Designing a minibinder for a Branchiostoma UPF0235 protein

How do you grip a surface with so few large hydrophobic side chains? The site considered here, on the UPF0235 protein C15orf40-like from Branchiostoma, consists mostly of loops and strands. Alanines, prolines and a glycine lie among charged and polar residues, so a binder has to find a hold on small nonpolar patches while competing with water for everything else.

The target sequence is: MPKKQSARGRGKAEKARATTEPVTQASPVTQGKDGSILVAIHAKPGAKANAITDVTAETVGVQIAAPPAEGEANAELCRYLAAVLEVKKSAVSLERGAKSREKSVRVDAPGTTVDVILQRIKAETS

The starting design, a minibinder of 85 residues, is: SRYEDIYRRLRREAGFSDEEFIRLFNYYFKNGDLVYEPDWVEQMVRALGFSERQARLLREHFANNKKASWYVWKIFEADLARRNQ

Folding the sequences together gives this model.
Amino acid sequence: MPKKQSARGRGKAEKARATTEPVTQASPVTQGKDGSILVAIHAKPGAKANAITDVTAETVGVQIAAPPAEGEANAELCRYLAAVLEVKKSAVSLERGAKSREKSVRVDAPGTTVDVILQRIKAETS
Amino acid sequence: SRYEDIYRRLRREAGFSDEEFIRLFNYYFKNGDLVYEPDWVEQMVRALGFSERQARLLREHFANNKKASWYVWKIFEADLARRNQ
């Protein structure tokens, strides 16, 4: 069956859960179990320059000035985020997604909060 | 380096001009997910209308080495900057 969700709102059985209306503000920046902070990243390697391109409820979009090769892009992502967040490079590491453009970055720095991280990321968004 | 050798071959053997490199890399950066598609070099060649010799050398060096294009861009940019000082 084609996905002819020809806009009858009610014809979207797969979206029945999406029509239950409690709206919770999801955030790409969350607190982990051990007190460290996780940042959900949509990575865009192979760019001319590093930039935070967008912040959605699900991810922070980051273009990465590194070749589109997994190790090189991962290292540059962490270096760039450490600079944006004004933390030591060692405080930023890749938690998940080494071979994926959808990544989770761990920030483990004293005095750092979800709100501070989100504010700094939004301030850098181009 | 290997990427400098590729750059020189594209310039000397395939005859890429500065303008053609600029068009190539503008297309490459405008289409950021391009290198993840299996026929990405052919898409680029079709869009930009490169000669058969140019297309052959792009296929040879980029098709199975997606980071090569990024490194060749760095070398081209550095070469262009040096010449424009």

Each variant makes one substitution in the template, meaning the best design so far. The structures and binding effects described here may be plausible, but all are computed and none is measured.

Would the p.Asp33Glu variant bind the target better or worse than the starting design? Better, according to the prediction. Asp33, in a binder loop, forms a salt bridge with target Arg101, and glutamate keeps it, while binder Lys67 gains a contact with target Pro67. The extra methylene may let the charges meet more comfortably. This variant becomes the template.

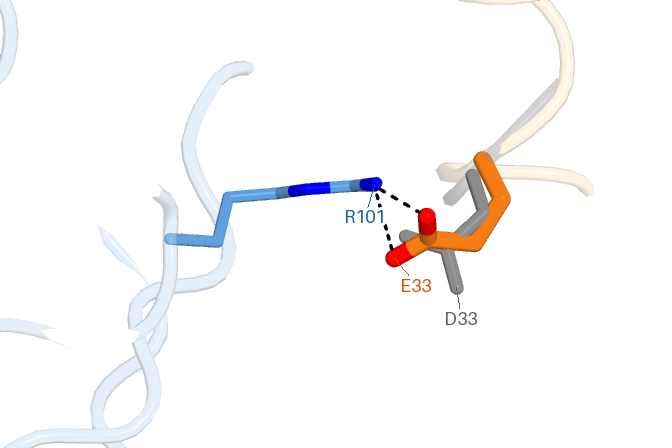
The p.Asp33Glu substitution beside target Arg101, with the old side chain in gray, the new one in orange and the target in blue. Dashes in these pictures mark polar contacts in a single prediction; the text goes by what most predictions agree on, which may be fewer bonds.

Does p.Tyr71Leu make this a weaker binder? Yes, it is predicted to be far weaker. From the binder's fifth helix, Tyr71 rests against target Pro67 and hydrogen bonds to target Glu72. Leucine has neither ring nor hydroxyl, and the variant cannot be placed reliably on the target. Either loss could be responsible. Tyr71 stays.

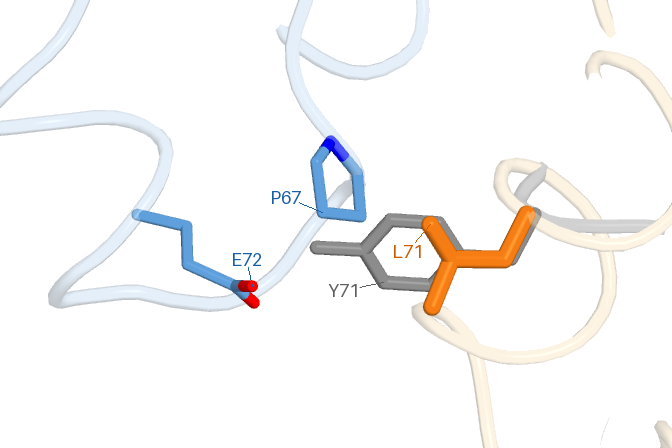
The p.Tyr71Leu variant laid onto the earlier pose, with target Pro67 and Glu72.

Can we tell whether p.Tyr36Phe damages the interface? Predicted binding holds about level. The binder's loop residue Tyr36 lies against target Arg101, and phenylalanine keeps that contact while adding target Pro45 and Pro68. Binder Glu33 also gains a hydrogen bond to target His42. The hydroxyl seems dispensable, but the added contacts bring no clear benefit, so the template keeps tyrosine.

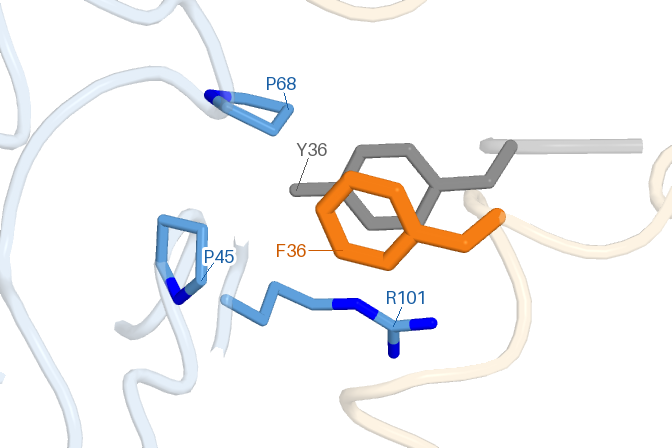
The p.Tyr36Phe substitution with target Pro45, Pro68 and Arg101.

Would p.Trp70Met bind better or worse than the template? Far worse, in the prediction. Trp70, on the binder's fifth helix, covers target Gly46, Ala65, Ala66 and Pro67 and hydrogen bonds to the backbone of Ala47. With methionine, no dependable binding arrangement emerges. A flexible thioether probably cannot replace the broad indole and its NH donor, and Trp70 remains.

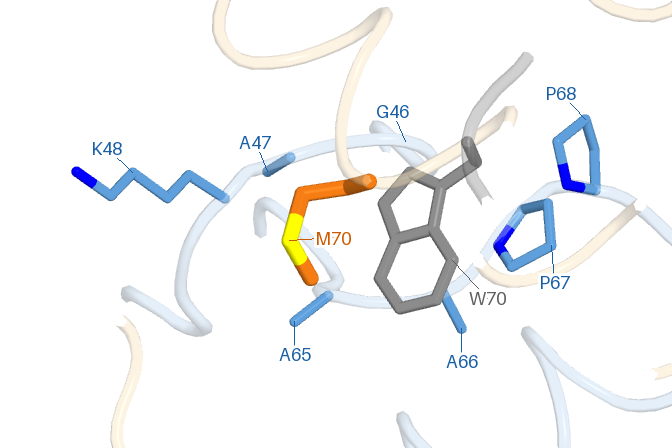
The p.Trp70Met substitution among target Gly46 to Lys48 and Ala65 to Pro68.

Does p.Tyr36Met weaken binding? Yes, computed binding is weaker. Methionine touches target Arg101 as tyrosine does, but binder Lys66 loses its contact with target Pro68. Since phenylalanine is tolerated, a flat ring may be what suits the arginine's planar charged group. The template is unchanged.

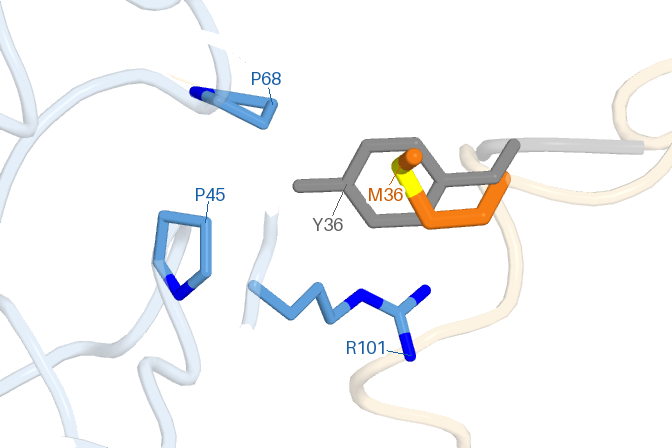
The p.Tyr36Met substitution with target Pro45, Pro68 and Arg101.

Is p.Glu33Phe harmful to the interface? Yes, binding is expected to suffer. Phenylalanine leans on target Lys44 and Arg101 but gives up the salt bridge to the arginine. The new packing apparently fails to repay that loss, so Glu33 is kept.

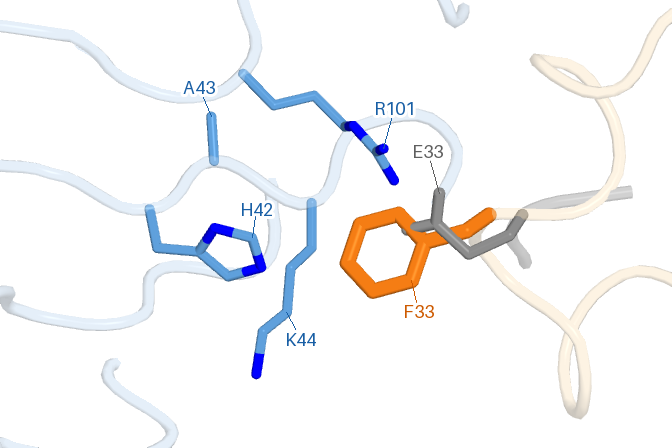
The p.Glu33Phe substitution near target His42, Lys44 and Arg101.

Would p.Gly32Ile raise or lower affinity? The prediction is that it raises it. Gly32, in the binder loop, has no consistent contact with the target, whereas isoleucine reaches target Lys44 and Ala47, and binder Glu33 gains a hydrogen bond to target His42. In exchange, binder Lys67 loses its contact with target Pro67 and its salt bridge to Glu72, and binder Trp70 leaves target Ala65. The gains around the loop seem to outweigh these losses, and Ile32 joins Glu33 in the template.

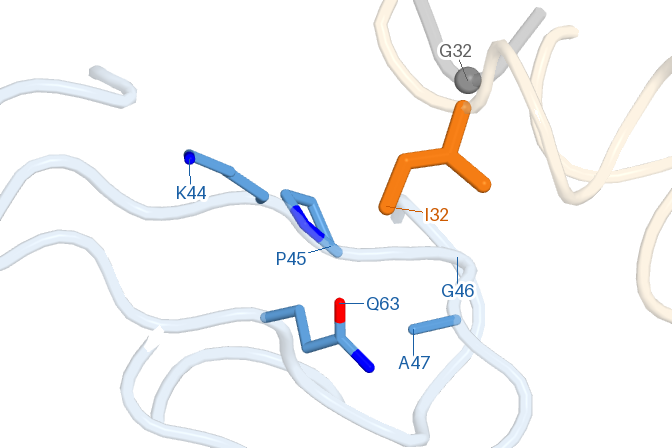
The p.Gly32Ile substitution beside target Lys44 to Ala47 and Gln63.

Does p.Glu33Val make the binder weaker? Yes, much weaker in the prediction. Glu33 now bridges to target Arg101, hydrogen bonds to His42 and lies against Lys44. Valine's short, nonpolar side chain can make neither polar interaction, which may be why the variant has no trustworthy placement. Glutamate stays.

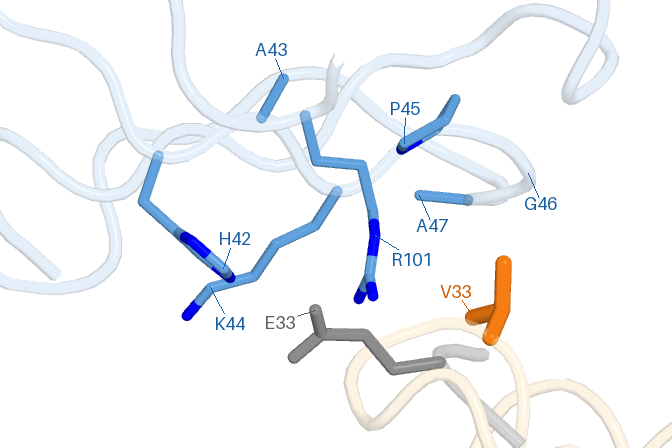
The p.Glu33Val variant laid onto the earlier pose, with target His42 to Ala47 and Arg101.

Can we say whether p.Ile32Glu damages the interface? Binding is predicted to suffer badly. Isoleucine fits against target Lys44 and Ala47, while the glutamate variant's position is uncertain. An acid near a lysine sounds attractive, but this spot probably rewards nonpolar contact, and stripping water from a carboxylate is costly. Ile32 is retained.

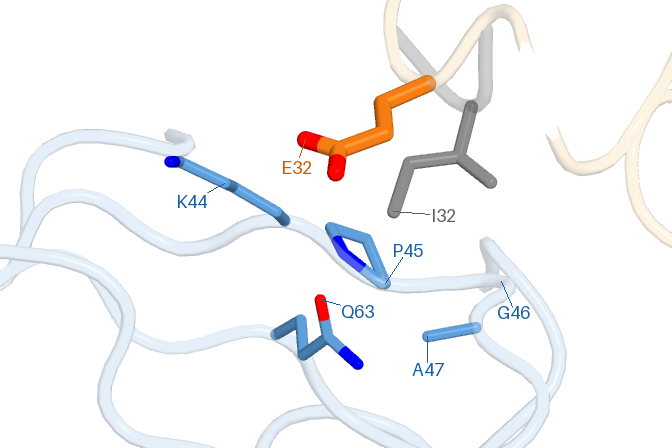
The p.Ile32Glu substitution beside target Lys44 to Ala47 and Gln63.

Would p.Trp73Glu bind more or less tightly than the template? Far less tightly, by the computation. Trp73, in the binder's fifth helix, lies against target Lys48, and the glutamate variant yields no convincing complex. An indole can meet both the hydrocarbon stem and the charge of a lysine, which may be worth more than a possible exposed salt bridge. Trp73 stays.

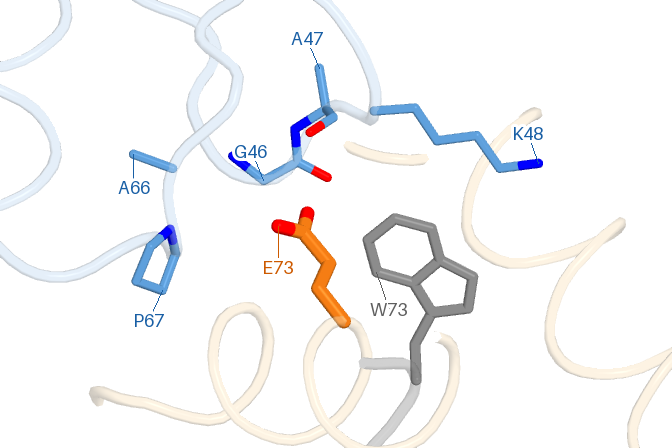
The p.Trp73Glu variant laid onto the earlier pose, with target Gly46 to Lys48, Ala66 and Pro67.

Does p.Tyr36Arg loosen the binder's hold? Yes, modelled binding is weaker. The ring against target Arg101 gives way to a positive charge that probably repels it. The surroundings also shift: binder Ile32 leaves target Lys44 and Ala47, and binder Glu33 loses its hydrogen bond to target His42. New contacts from binder Phe29 and Ile32 to target Gly46, and from binder Lys67 to target Pro67, apparently do not compensate. Tyrosine remains.

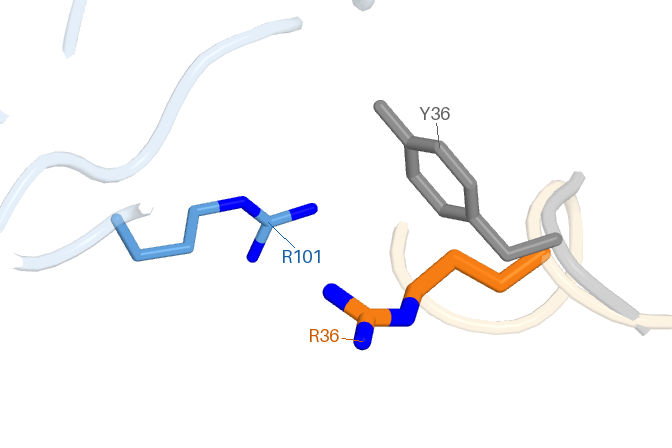
The p.Tyr36Arg substitution beside target Arg101, with the old binder laid onto the new pose.

Is the interface harmed by p.Phe29Trp? Yes, predicted binding falls sharply. Phe29, in the binder's second helix, sits against target Ala47 and Lys48, and so does tryptophan. The contacts do not explain the result, though the larger ring may fit less well. Phe29 is kept.

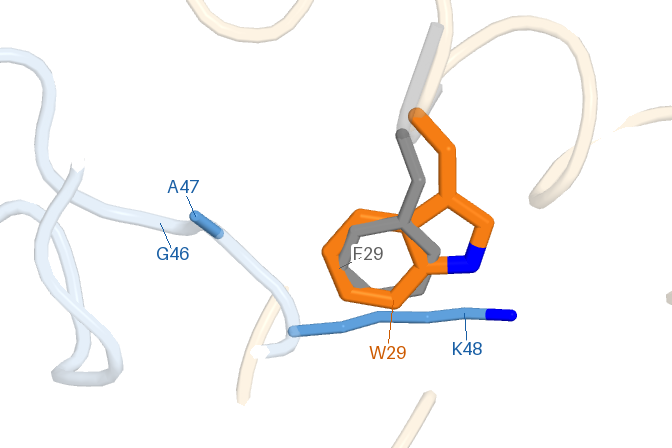
The p.Phe29Trp substitution with target Gly46, Ala47 and Lys48.

Would p.Phe29Met bind better or worse than the template? It is computed to bind far worse. Methionine loses target Ala47 and only grazes Lys48, although binder Tyr36 picks up target Pro45 and binder Trp73 picks up target Ala47. A slender chain seems a poor substitute for the flat phenyl face, and the template stands.

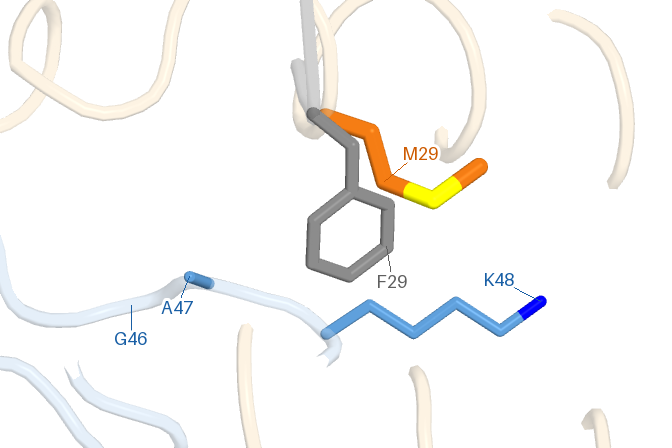
The p.Phe29Met substitution with target Gly46, Ala47 and Lys48.

Does p.Phe29Leu give a weaker binder? Yes, a far weaker one is predicted. Where phenylalanine meets target Ala47 and Lys48, leucine gives no reliable complex to inspect. Taken with tryptophan and methionine, this suggests that hydrophobicity is not enough and that phenylalanine's particular size and shape matter. It stays.

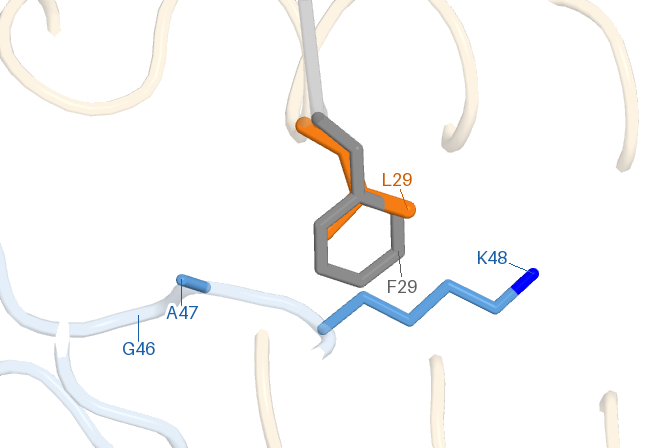
The p.Phe29Leu substitution with target Gly46, Ala47 and Lys48.

Can we tell whether p.Lys67Ala damages the interface? It is actually predicted to benefit binding. In the template, Lys67 on the binder's fifth helix has already lost its salt bridge and simply touches target Pro68. Alanine does the same, while binder Tyr28 and Ile32 gain contacts with target Gly46. A small, helix-favoring residue may let the binder settle more snugly. Ala67 is carried forward.

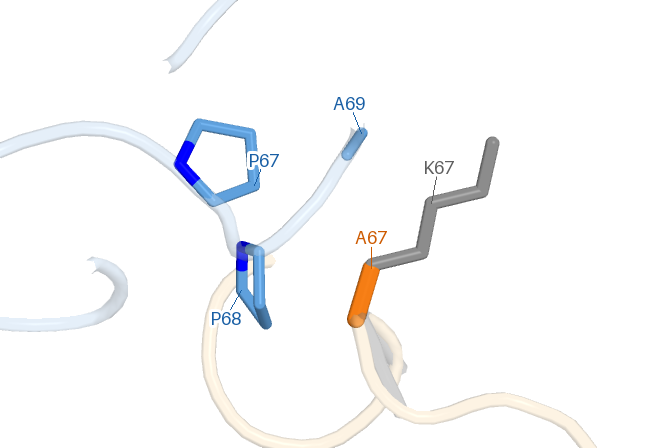
The p.Lys67Ala substitution beside target Pro67, Pro68 and Ala69.

Would p.Asn26Asp help or hinder binding? It hinders it greatly in the prediction. Neither residue at this position in the binder's second helix makes lasting contact with the target. Yet binder Tyr28 loses its packing and backbone hydrogen bond with target Gly46, and binder Ile32 leaves target Lys44, while binder Trp70 regains target Ala65. The effect appears indirect, perhaps a shift in how the helix sits. Asn26 remains.

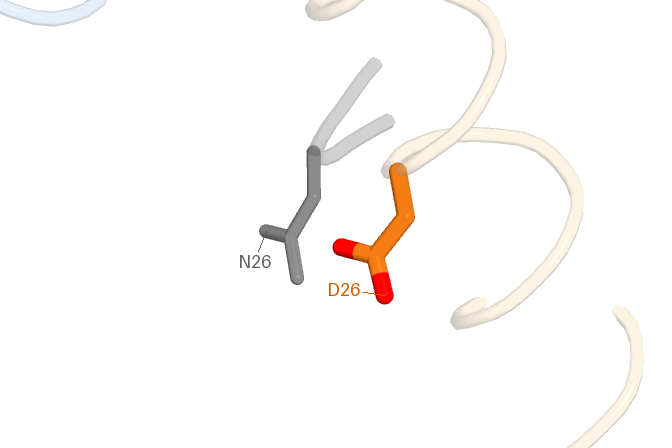
The p.Asn26Asp substitution, with no target residue close enough to be drawn.

Does p.Lys30Glu weaken the binder? Yes, predicted binding is much weaker. This second-helix position also has no steady partner on the target, before or after. Binder Tyr28 and Ile32 suffer the same losses as with p.Asn26Asp, and Trp70 again reaches target Ala65. Both substitutions make this helix more negative, a possible common cause that the contacts cannot confirm. Lys30 is kept.

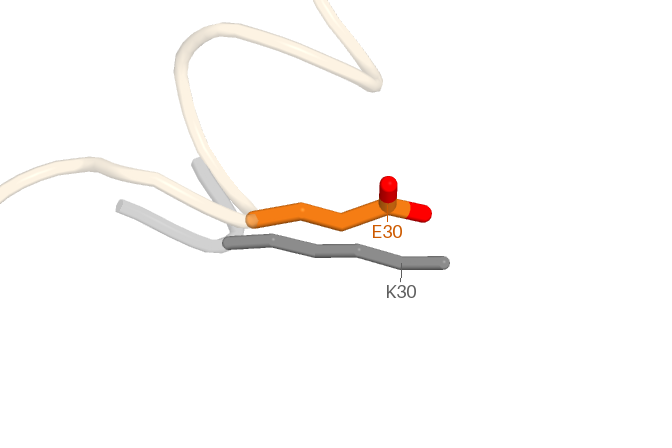
The p.Lys30Glu substitution, with no target residue near enough to show.

Would p.Glu33Ile damage the interface? Yes, binding is expected to suffer severely. Isoleucine touches target Arg101 but forfeits the salt bridge, along with glutamate's contacts to target His42 and Lys44. Binder Tyr28 lets go of target Gly46 and binder Ile32 of target Lys44, although binder Phe29 and Val35 gain target Gly46 and Pro68, respectively. As with phenylalanine and valine, a nonpolar side chain seems unable to replace the acid, so Glu33 stays.

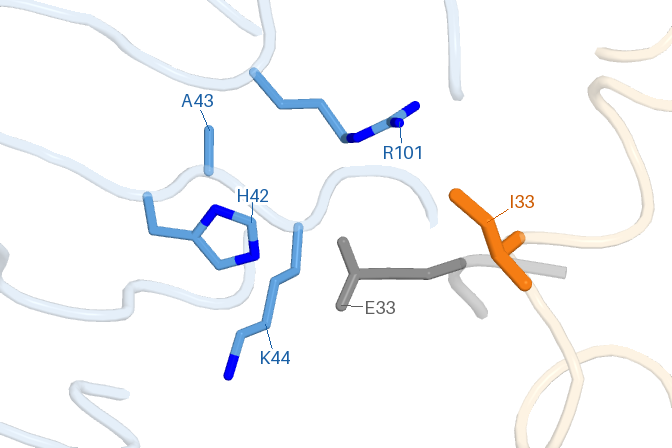
The p.Glu33Ile substitution near target His42, Lys44 and Arg101.

The best design overall combines p.Asp33Glu, p.Gly32Ile and p.Lys67Ala. It is predicted to bind far better than the starting design, and its interface is modelled with confidence.

Its sequence is: SRYEDIYRRLRREAGFSDEEFIRLFNYYFKNIELVYEPDWVEQMVRALGFSERQARLLREHFANNKAASWYVWKIFEADLARRNQ

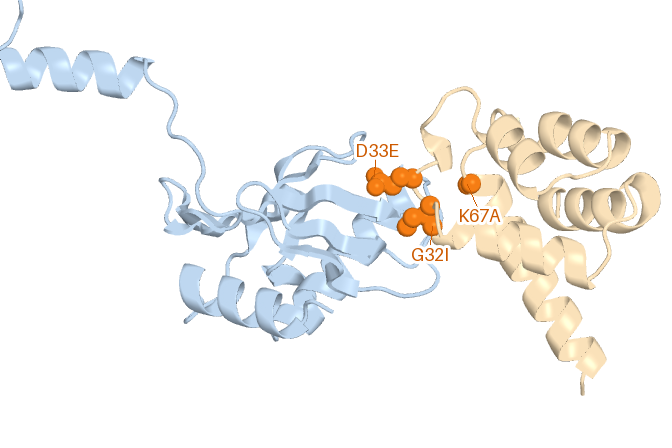
The whole final complex, with the target in pale blue, the binder in pale orange and the side chains that differ from the start as orange spheres.

For this target, the predictions favor aromatic rings laid over small residues and long basic side chains. Binder Trp70 spans target Gly46, Ala66 and Pro67 and hydrogen bonds to the Ala47 backbone. Binder Tyr71 pairs with target Pro67 and Glu72, and binder Phe29 and Trp73 both meet target Lys48. Binder position 36 accepts tyrosine or phenylalanine against target Arg101.

Around those rings, the predictions favor a nonpolar isoleucine at binder position 32, a glutamate at 33 to reach target His42 and Arg101, and a small alanine at 67. Binder Tyr28 adds a hydrogen bond to the backbone of target Gly46, though no variant tests it directly. The changes to avoid are swapping the rings for nonaromatic chains, enlarging Phe29, making position 33 nonpolar, placing a positive charge at 36, and introducing acids at 26, 30, 32 or 73. Despite the site's basic residues, the one tested position where an acid is predicted to help is 33, where it has specific partners within reach.